A methionine set in a loop, beside strands that present hydrophobic side chains and accessible backbone, distinguished the site studied here. The target was a phage protein from Alphaproteobacteria, and the binder was a nanobody. Nothing was measured; all structures and effects on binding were computed.

Target sequence: MAKFRKKPVVIEAIKWTGEVTGLTNGGIPFETERLEYPSWMPPCSETLPTEAATIAAVEPGQVRRFIDILYIGTLEGTMAAMPGDWIIRGVKGEIYPCKPDIFDATYEAVT

Starting nanobody: QVQLQESGGGLVQAGGSLRLSCAASGSIWRIISMGWYRQAPGKEREQVAGIFSSDYTIYADSVKGRFTISRDNDTVYLQMNSLKPEDTAVYYCAANAIPTSGLQLVHDYWGQGTQVTVSS

Predicted structure:
């Protein structure tokens, strides 16, 4: 059986903090502005009133925030980042989340 | 798979209290959010309360100040005080989760429901 080694790549990533900094109309605590977003992150679409509506509306290549959760649309389905997860820009520009223990085990800073 | 089991429903007089519980089984899940929904006969299902990974809570206007959602690990509770006849409904627990071995959101998981009946 043949063995292979994955080619090394450099990726860009940001830690998702999920910090809530504002309220919507009606007093639901949502982030009302983007914080610490790199230019490669898609803009977060406007806040929707429910989590179910948010999940249903996210399309591949989009991100939508509800409270402290970032929902990420991909061609393989909807994914989610919890506070402390990393958001990775893949080599093809795709956006996806990564659990912090997996990130720490898999990636190191490039200086 | 996420399996949700509600308990704590029943018959209570107006002004009384009930505490609902919902246990999520399948310890291989990262629970993103949990919540309570209710459906009265002839009405659409509505969200009553939700709790998120950072313990942020949300409530429907009709229950604010009377209901309190809380969480202990993978169990969510709904404390219902000052119950009214219009609170009569089947109450459902719901969850959104990610498998510990995967990335894809699993959503629309519902319990079987527990009947709450508030008599005048």

Residues were numbered sequentially along each chain, without an antibody numbering scheme. Each round introduced a mutation into the current lead, the best nanobody up to that point.

## Round 1: p.Thr100Pro

For the p.Thr100Pro variant, the predicted strength of binding grew. Thr100, in CDR3, had made a backbone hydrogen bond to target Lys99, whereas proline held no stable contact. Elsewhere, binder Ile32 and Gln104 gained packing against target Ala80 and Glu76, respectively, while CDR2 lost some hydrogen bonding to target Asp68. Proline may have helped by stiffening the loop, and the mutation was carried forward.

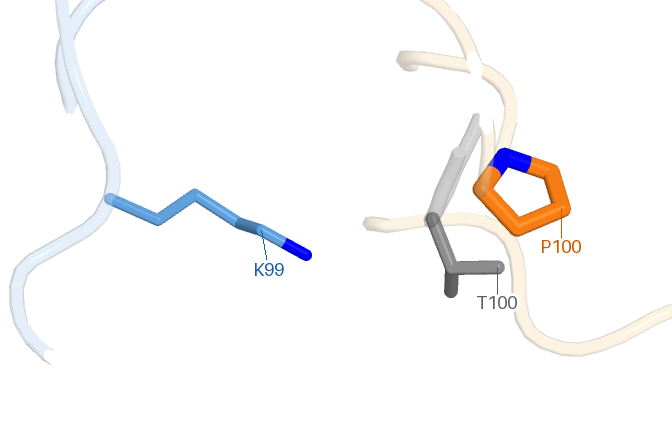
The p.Thr100Pro mutation beside target Lys99, with the old side chain gray, the new one orange and the target blue. The close-ups each come from a single predicted structure, whose polar contacts are dashed; a bond that most other predictions lack is treated as absent in the text.

## Round 2: p.Ser53Leu

Benchmarked against the current lead, p.Ser53Leu ranked far lower for predicted binding. The CDR2 serine had only grazed target Ile69 and Met82. Leucine rested against Met82, and binder Leu105 reached target Met79, but the packing gained in round 1 disappeared. The added bulk may have displaced neighboring loops, and serine was retained.

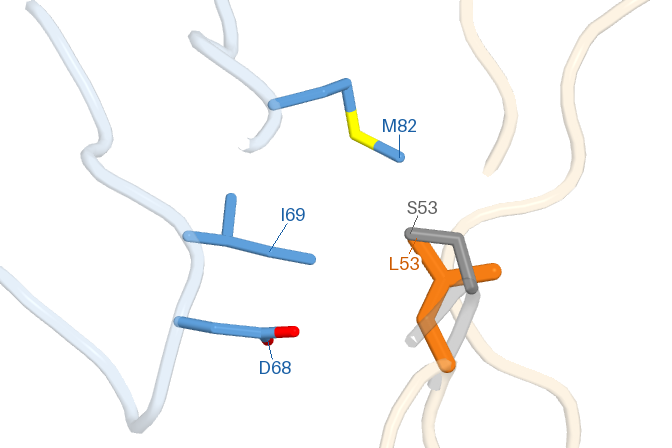
The p.Ser53Leu mutation with target Asp68, Ile69 and Met82.

## Round 3: p.Gln104Arg

The p.Gln104Arg variant's engagement with the target was predicted to remain steady. Arginine preserved the CDR3 glutamine's packing against target Glu76 and its hydrogen bond to that residue's backbone, adding contact with target Gly77. Either long polar side chain apparently served in this setting, and the current lead stood.

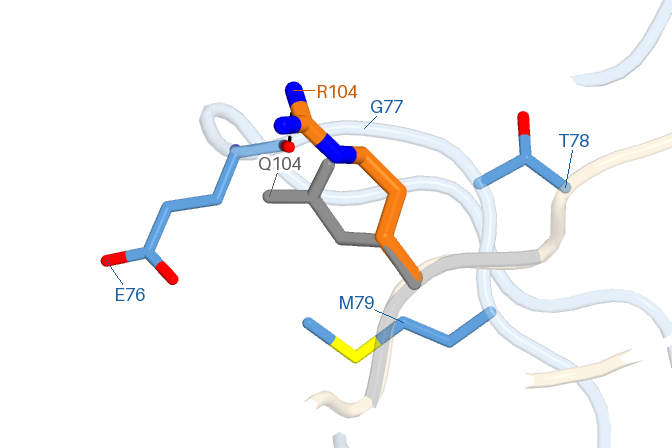
The p.Gln104Arg mutation with target Glu76, Gly77, Thr78 and Met79.

## Round 4: p.Ile31Val

In the predictions, p.Ile31Val made little difference. Both side chains at this CDR1 position merely brushed target Met82, so removing a carbon probably sacrificed little buried surface. Isoleucine was kept.

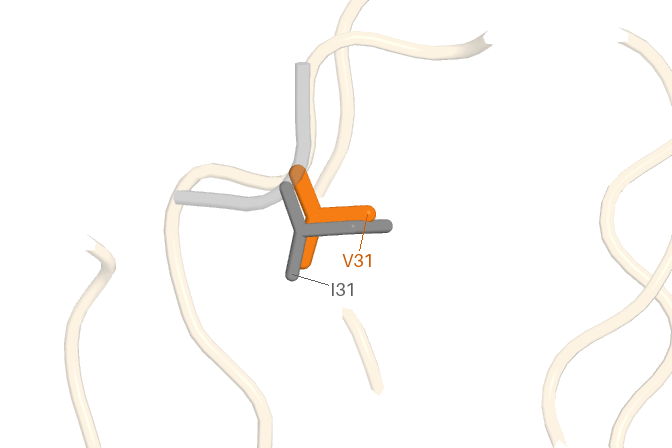
The p.Ile31Val mutation, with no target residue near enough to draw.

## Round 5: p.Leu103Pro

The p.Leu103Pro variant was modelled to be about as good a binder as the current lead. Proline maintained the CDR3 leucine's hydrophobic contact with target Met79, which perhaps sufficed, although binder Gln104 lost its packing against target Glu76. The mutation was not adopted.

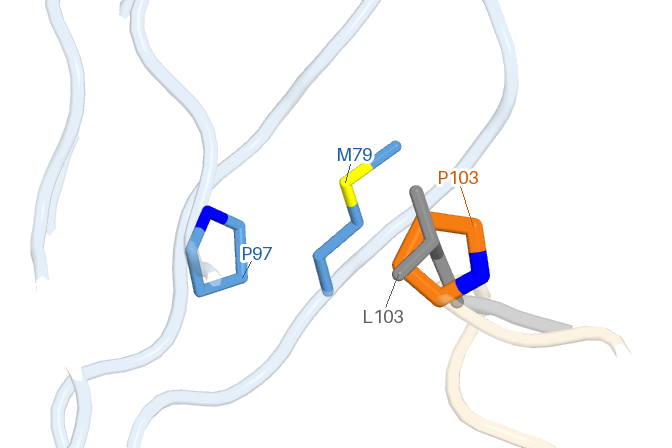
The p.Leu103Pro mutation with target Met79 and Pro97.

## Round 6: p.Arg30Lys

Where p.Arg30Lys was made, predicted affinity fell sharply. Arg30, in CDR1, had lain against target Met82 and Lys99 and formed a salt bridge with target Asp85. The variant could not be placed reliably, leaving its contacts unknown. Since lysine conserved the charge, arginine's reach or flat guanidinium group probably mattered, and arginine stayed.

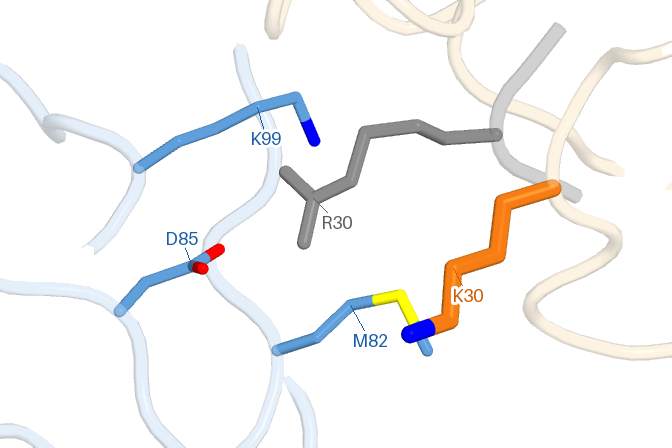
The p.Arg30Lys mutation with target Met82, Asp85 and Lys99.

## Round 7: p.Leu105Gly

For the p.Leu105Gly variant, the computed strength of binding shrank greatly. The CDR3 leucine had nestled among target Ile55, Tyr71 and Thr78, sharing a backbone hydrogen bond with the last. No trustworthy arrangement emerged with glycine, which presumably removed a hydrophobic anchor and loosened the loop. The variant was discarded.

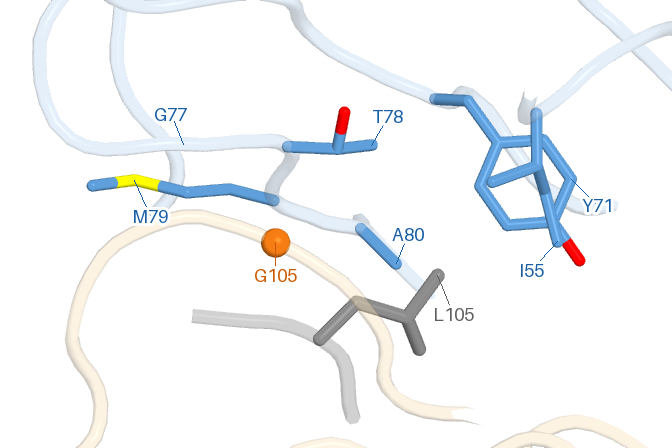
The p.Leu105Gly variant laid onto the earlier design's pose, with target Ile55, Tyr71 and Gly77 through Ala80.

## Round 8: p.Ile32Phe

Set against the current lead, p.Ile32Phe ranked much lower for modelled binding. Ile32, in CDR1, had fitted against target Ile69, Ala80 and Met82. The variant's placement was uncertain, but a rigid aromatic ring may have been too large for this hydrophobic patch. Isoleucine remained.

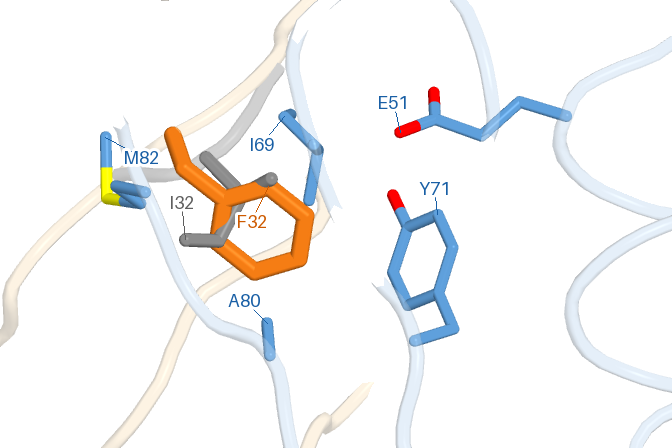
The p.Ile32Phe mutation with target Glu51, Ile69, Tyr71, Ala80 and Met82.

## Round 9: p.Arg30His

The p.Arg30His variant's engagement with the target was predicted to fade markedly. As with lysine, no dependable complex was obtained. Histidine, shorter and largely uncharged, probably could neither bridge to target Asp85 nor reproduce arginine's packing against target Met82 and Lys99. The current lead was unchanged.

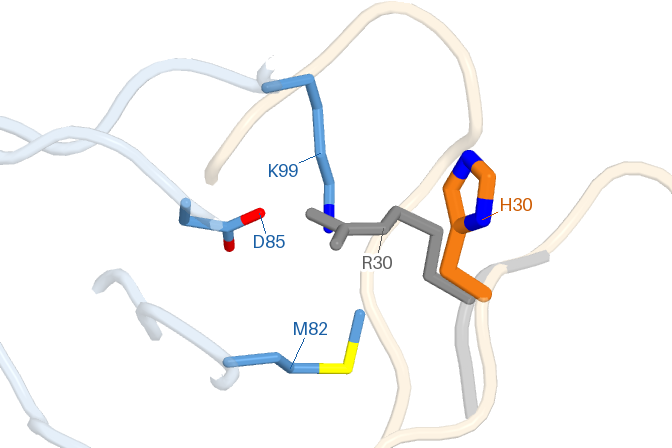
The p.Arg30His mutation with target Met82, Asp85 and Lys99.

## Round 10: p.Leu105Phe

The p.Leu105Phe mutation was predicted to be a large improvement. Phenylalanine left the leucine's site at target Ile55, Tyr71 and Thr78 and lay across target Glu76, Gly77 and Met79. Binder Val106 now held the contact with Tyr71 and the backbone pairing with Thr78.

Binder Gln104 exchanged its contacts with target Glu76 for a backbone hydrogen bond to target Ala80, which binder Ile32 no longer touched. Binder Ile98 also reached target Met82, and binder Pro100 gained a backbone hydrogen bond to target Lys99. These changes suggested that CDR3 had slid by one residue along the target strand, so the benefit probably extended beyond the ring itself. This variant became the current lead.

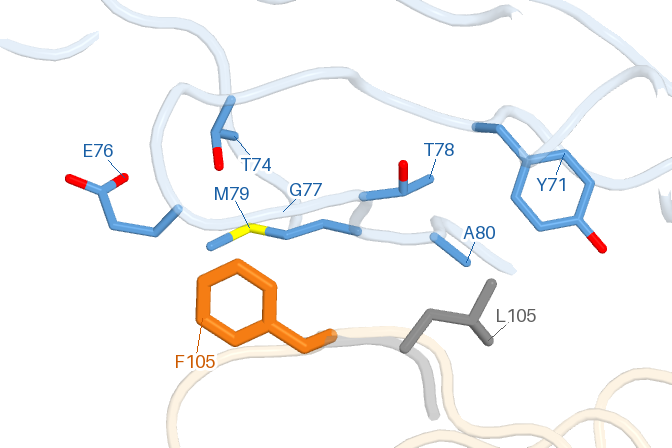
The p.Leu105Phe mutation with target Tyr71, Thr74 and Glu76 through Ala80.

## Round 11: p.Val106Ile

The p.Val106Ile variant was expected to bind about as well as the current lead. Isoleucine kept the CDR3 valine's contacts with target Tyr71, Thr78, Met79 and Ala80, including the backbone pairing. It also reached target Ile55, without evident benefit, so valine was retained.

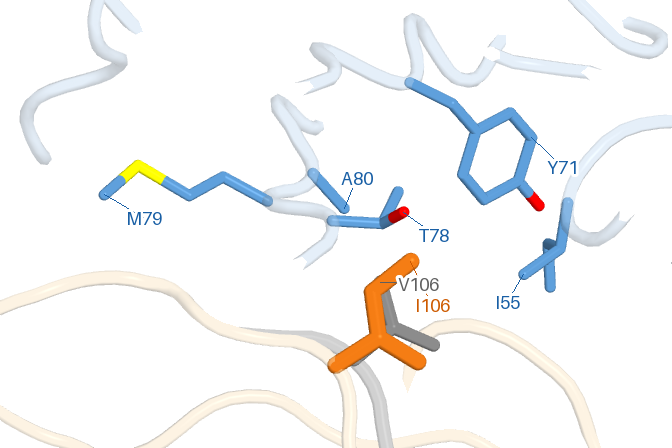
The p.Val106Ile mutation with target Ile55, Tyr71, Thr78, Met79 and Ala80.

## Round 12: p.Ile31Met

Where p.Ile31Met was made, computed affinity was essentially preserved. Methionine, like isoleucine and valine, only skimmed target Met82, supporting the view that this position was peripheral. The mutation was not carried forward.

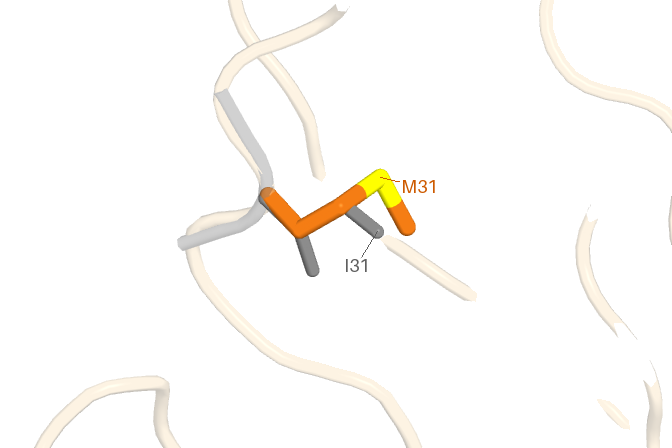
The p.Ile31Met mutation, with no target residue close enough to show.

## Round 13: p.Gln104Arg

For p.Gln104Arg, now made alongside Phe105, the predicted strength of binding shrank substantially. In the rearranged loop, glutamine had hydrogen-bonded to target Asp85 and the backbones of target Ala80 and Lys99, while touching target Pro97. Arginine kept the backbone pairing with Ala80 and formed a salt bridge with Asp85, but lost the side-chain bonds to the backbone and brought its positive charge against Lys99.

Binder Arg30 lost its own bridge to Asp85, and binder Ile32 and Ile98 parted from target Met82. New contacts from binder Tyr37, Gln47 and Ile58 did not compensate. Repulsion and competition for Asp85 plausibly explained why a mutation tolerated in round 3 was rejected here.

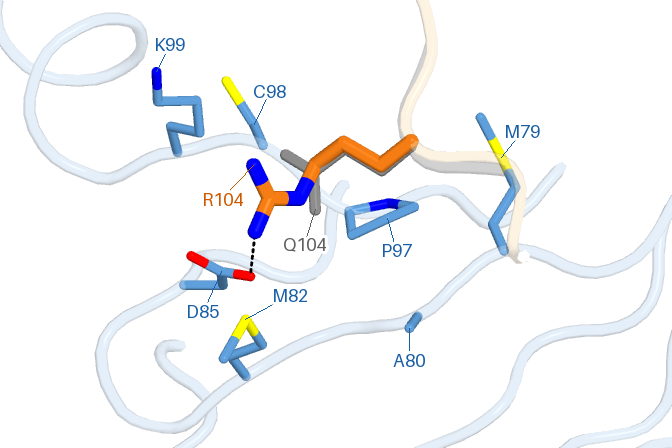
The p.Gln104Arg mutation with target residues including Ala80, Met82, Asp85, Pro97 and Lys99.

## Round 14: p.Phe105Ala

Compared with the current lead, p.Phe105Ala ranked far lower for predicted binding. Alanine touched target Gly77 but no longer Glu76 or Met79. The contacts that binder Ile98, Pro100 and Gln104 had gained in round 10 also vanished, although binder Ile32 met target Tyr71. The ring thus appeared to support the wider CDR3 arrangement, and it was kept.

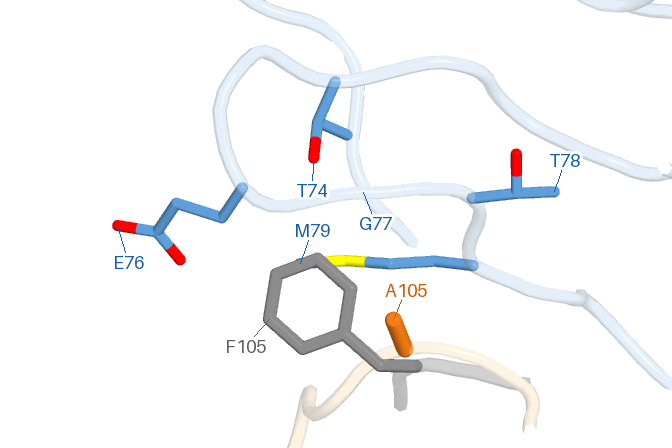
The p.Phe105Ala mutation with target Thr74 and Glu76 through Met79.

## Round 15: p.Phe52Tyr

The p.Phe52Tyr variant's modelled engagement with the target remained about steady. The CDR2 ring still contacted target Glu51, Phe66 and Ile67 but lost Ile69, while binder Ser53 regained a hydrogen bond to target Asp68. These changes may have offset each other, and phenylalanine stayed.

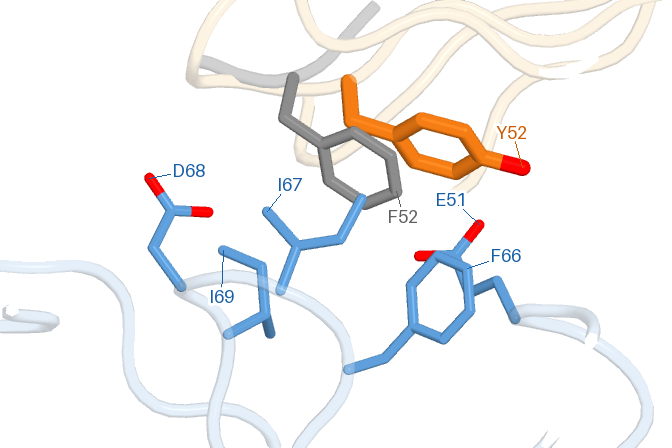
The p.Phe52Tyr mutation with target Glu51 and Phe66 through Ile69.

## Round 16: p.Asn96Gln

The p.Asn96Gln mutation was a predicted setback. The CDR3 asparagine had hydrogen-bonded to target Glu51, whereas glutamine only leaned against it. The extra methylene probably carried the amide out of bonding position, and asparagine was retained.

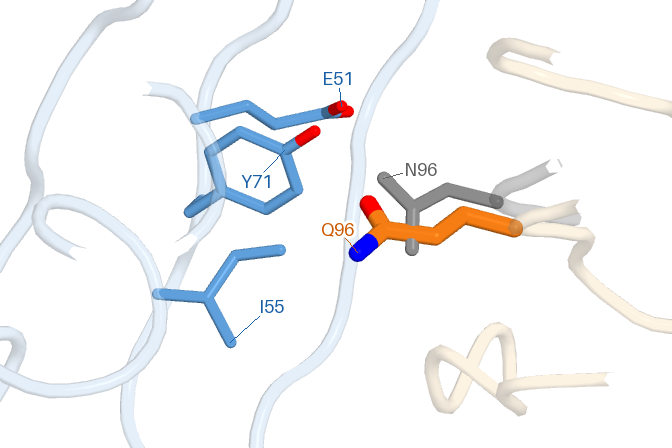
The p.Asn96Gln mutation with target Glu51, Ile55 and Tyr71.

## Round 17: p.Gln104Tyr

The p.Gln104Tyr variant was computed to be a worse binder than the current lead. Tyrosine lay against target Met79, Pro97, Cys98 and Lys99, keeping the backbone pairing with target Ala80 and the bond to the Lys99 backbone. Glutamine's side-chain bonds to target Asp85 and Ala80 were lost, as was the packing of binder Ile98 and Leu103. Broader contact apparently could not replace the amide's polar fit, and glutamine remained.

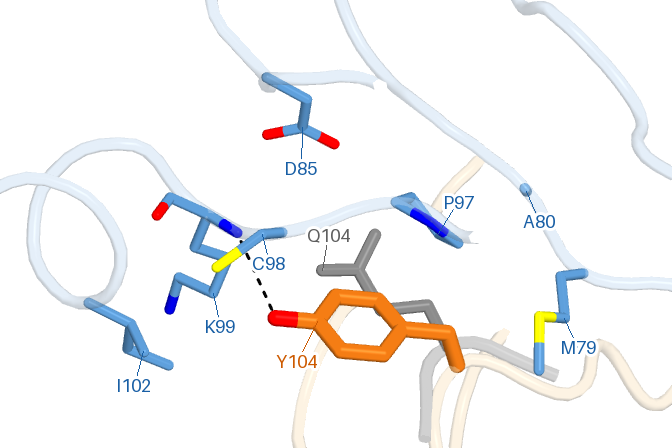
The p.Gln104Tyr mutation with target residues including Met79, Ala80, Asp85 and Pro97 through Lys99.

## The resulting design

The best design overall carried p.Thr100Pro/p.Leu105Phe. It was predicted to bind far better than the starting nanobody, with a confidently modelled interface.

Final nanobody: QVQLQESGGGLVQAGGSLRLSCAASGSIWRIISMGWYRQAPGKEREQVAGIFSSDYTIYADSVKGRFTISRDNDTVYLQMNSLKPEDTAVYYCAANAIPPSGLQFVHDYWGQGTQVTVSS

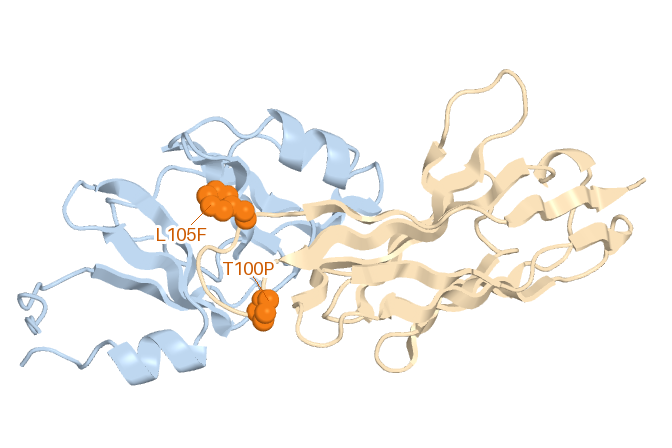
The whole final complex, with the target pale blue, the binder pale orange and the p.Thr100Pro/p.Leu105Phe side chains as orange spheres.

The predictions favored a CDR3 paired with the target backbone at Thr78 and Ala80. In the binder, this went with proline at 100, glutamine at 104, an aromatic ring at 105 and a branched aliphatic residue at 106. They also favored binder Arg30 opposite target Asp85, binder Ile32 against target Ile69 and Met82, and the short amide of binder Asn96 at target Glu51.

Binder positions 31 and 103 tolerated the replacements tried, and either phenylalanine or tyrosine served at 52. The changes to avoid were added bulk at 32 or 53, a small residue at 105, lysine or histidine at 30, a longer amide at 96 and, once Phe105 was present, arginine or tyrosine at 104.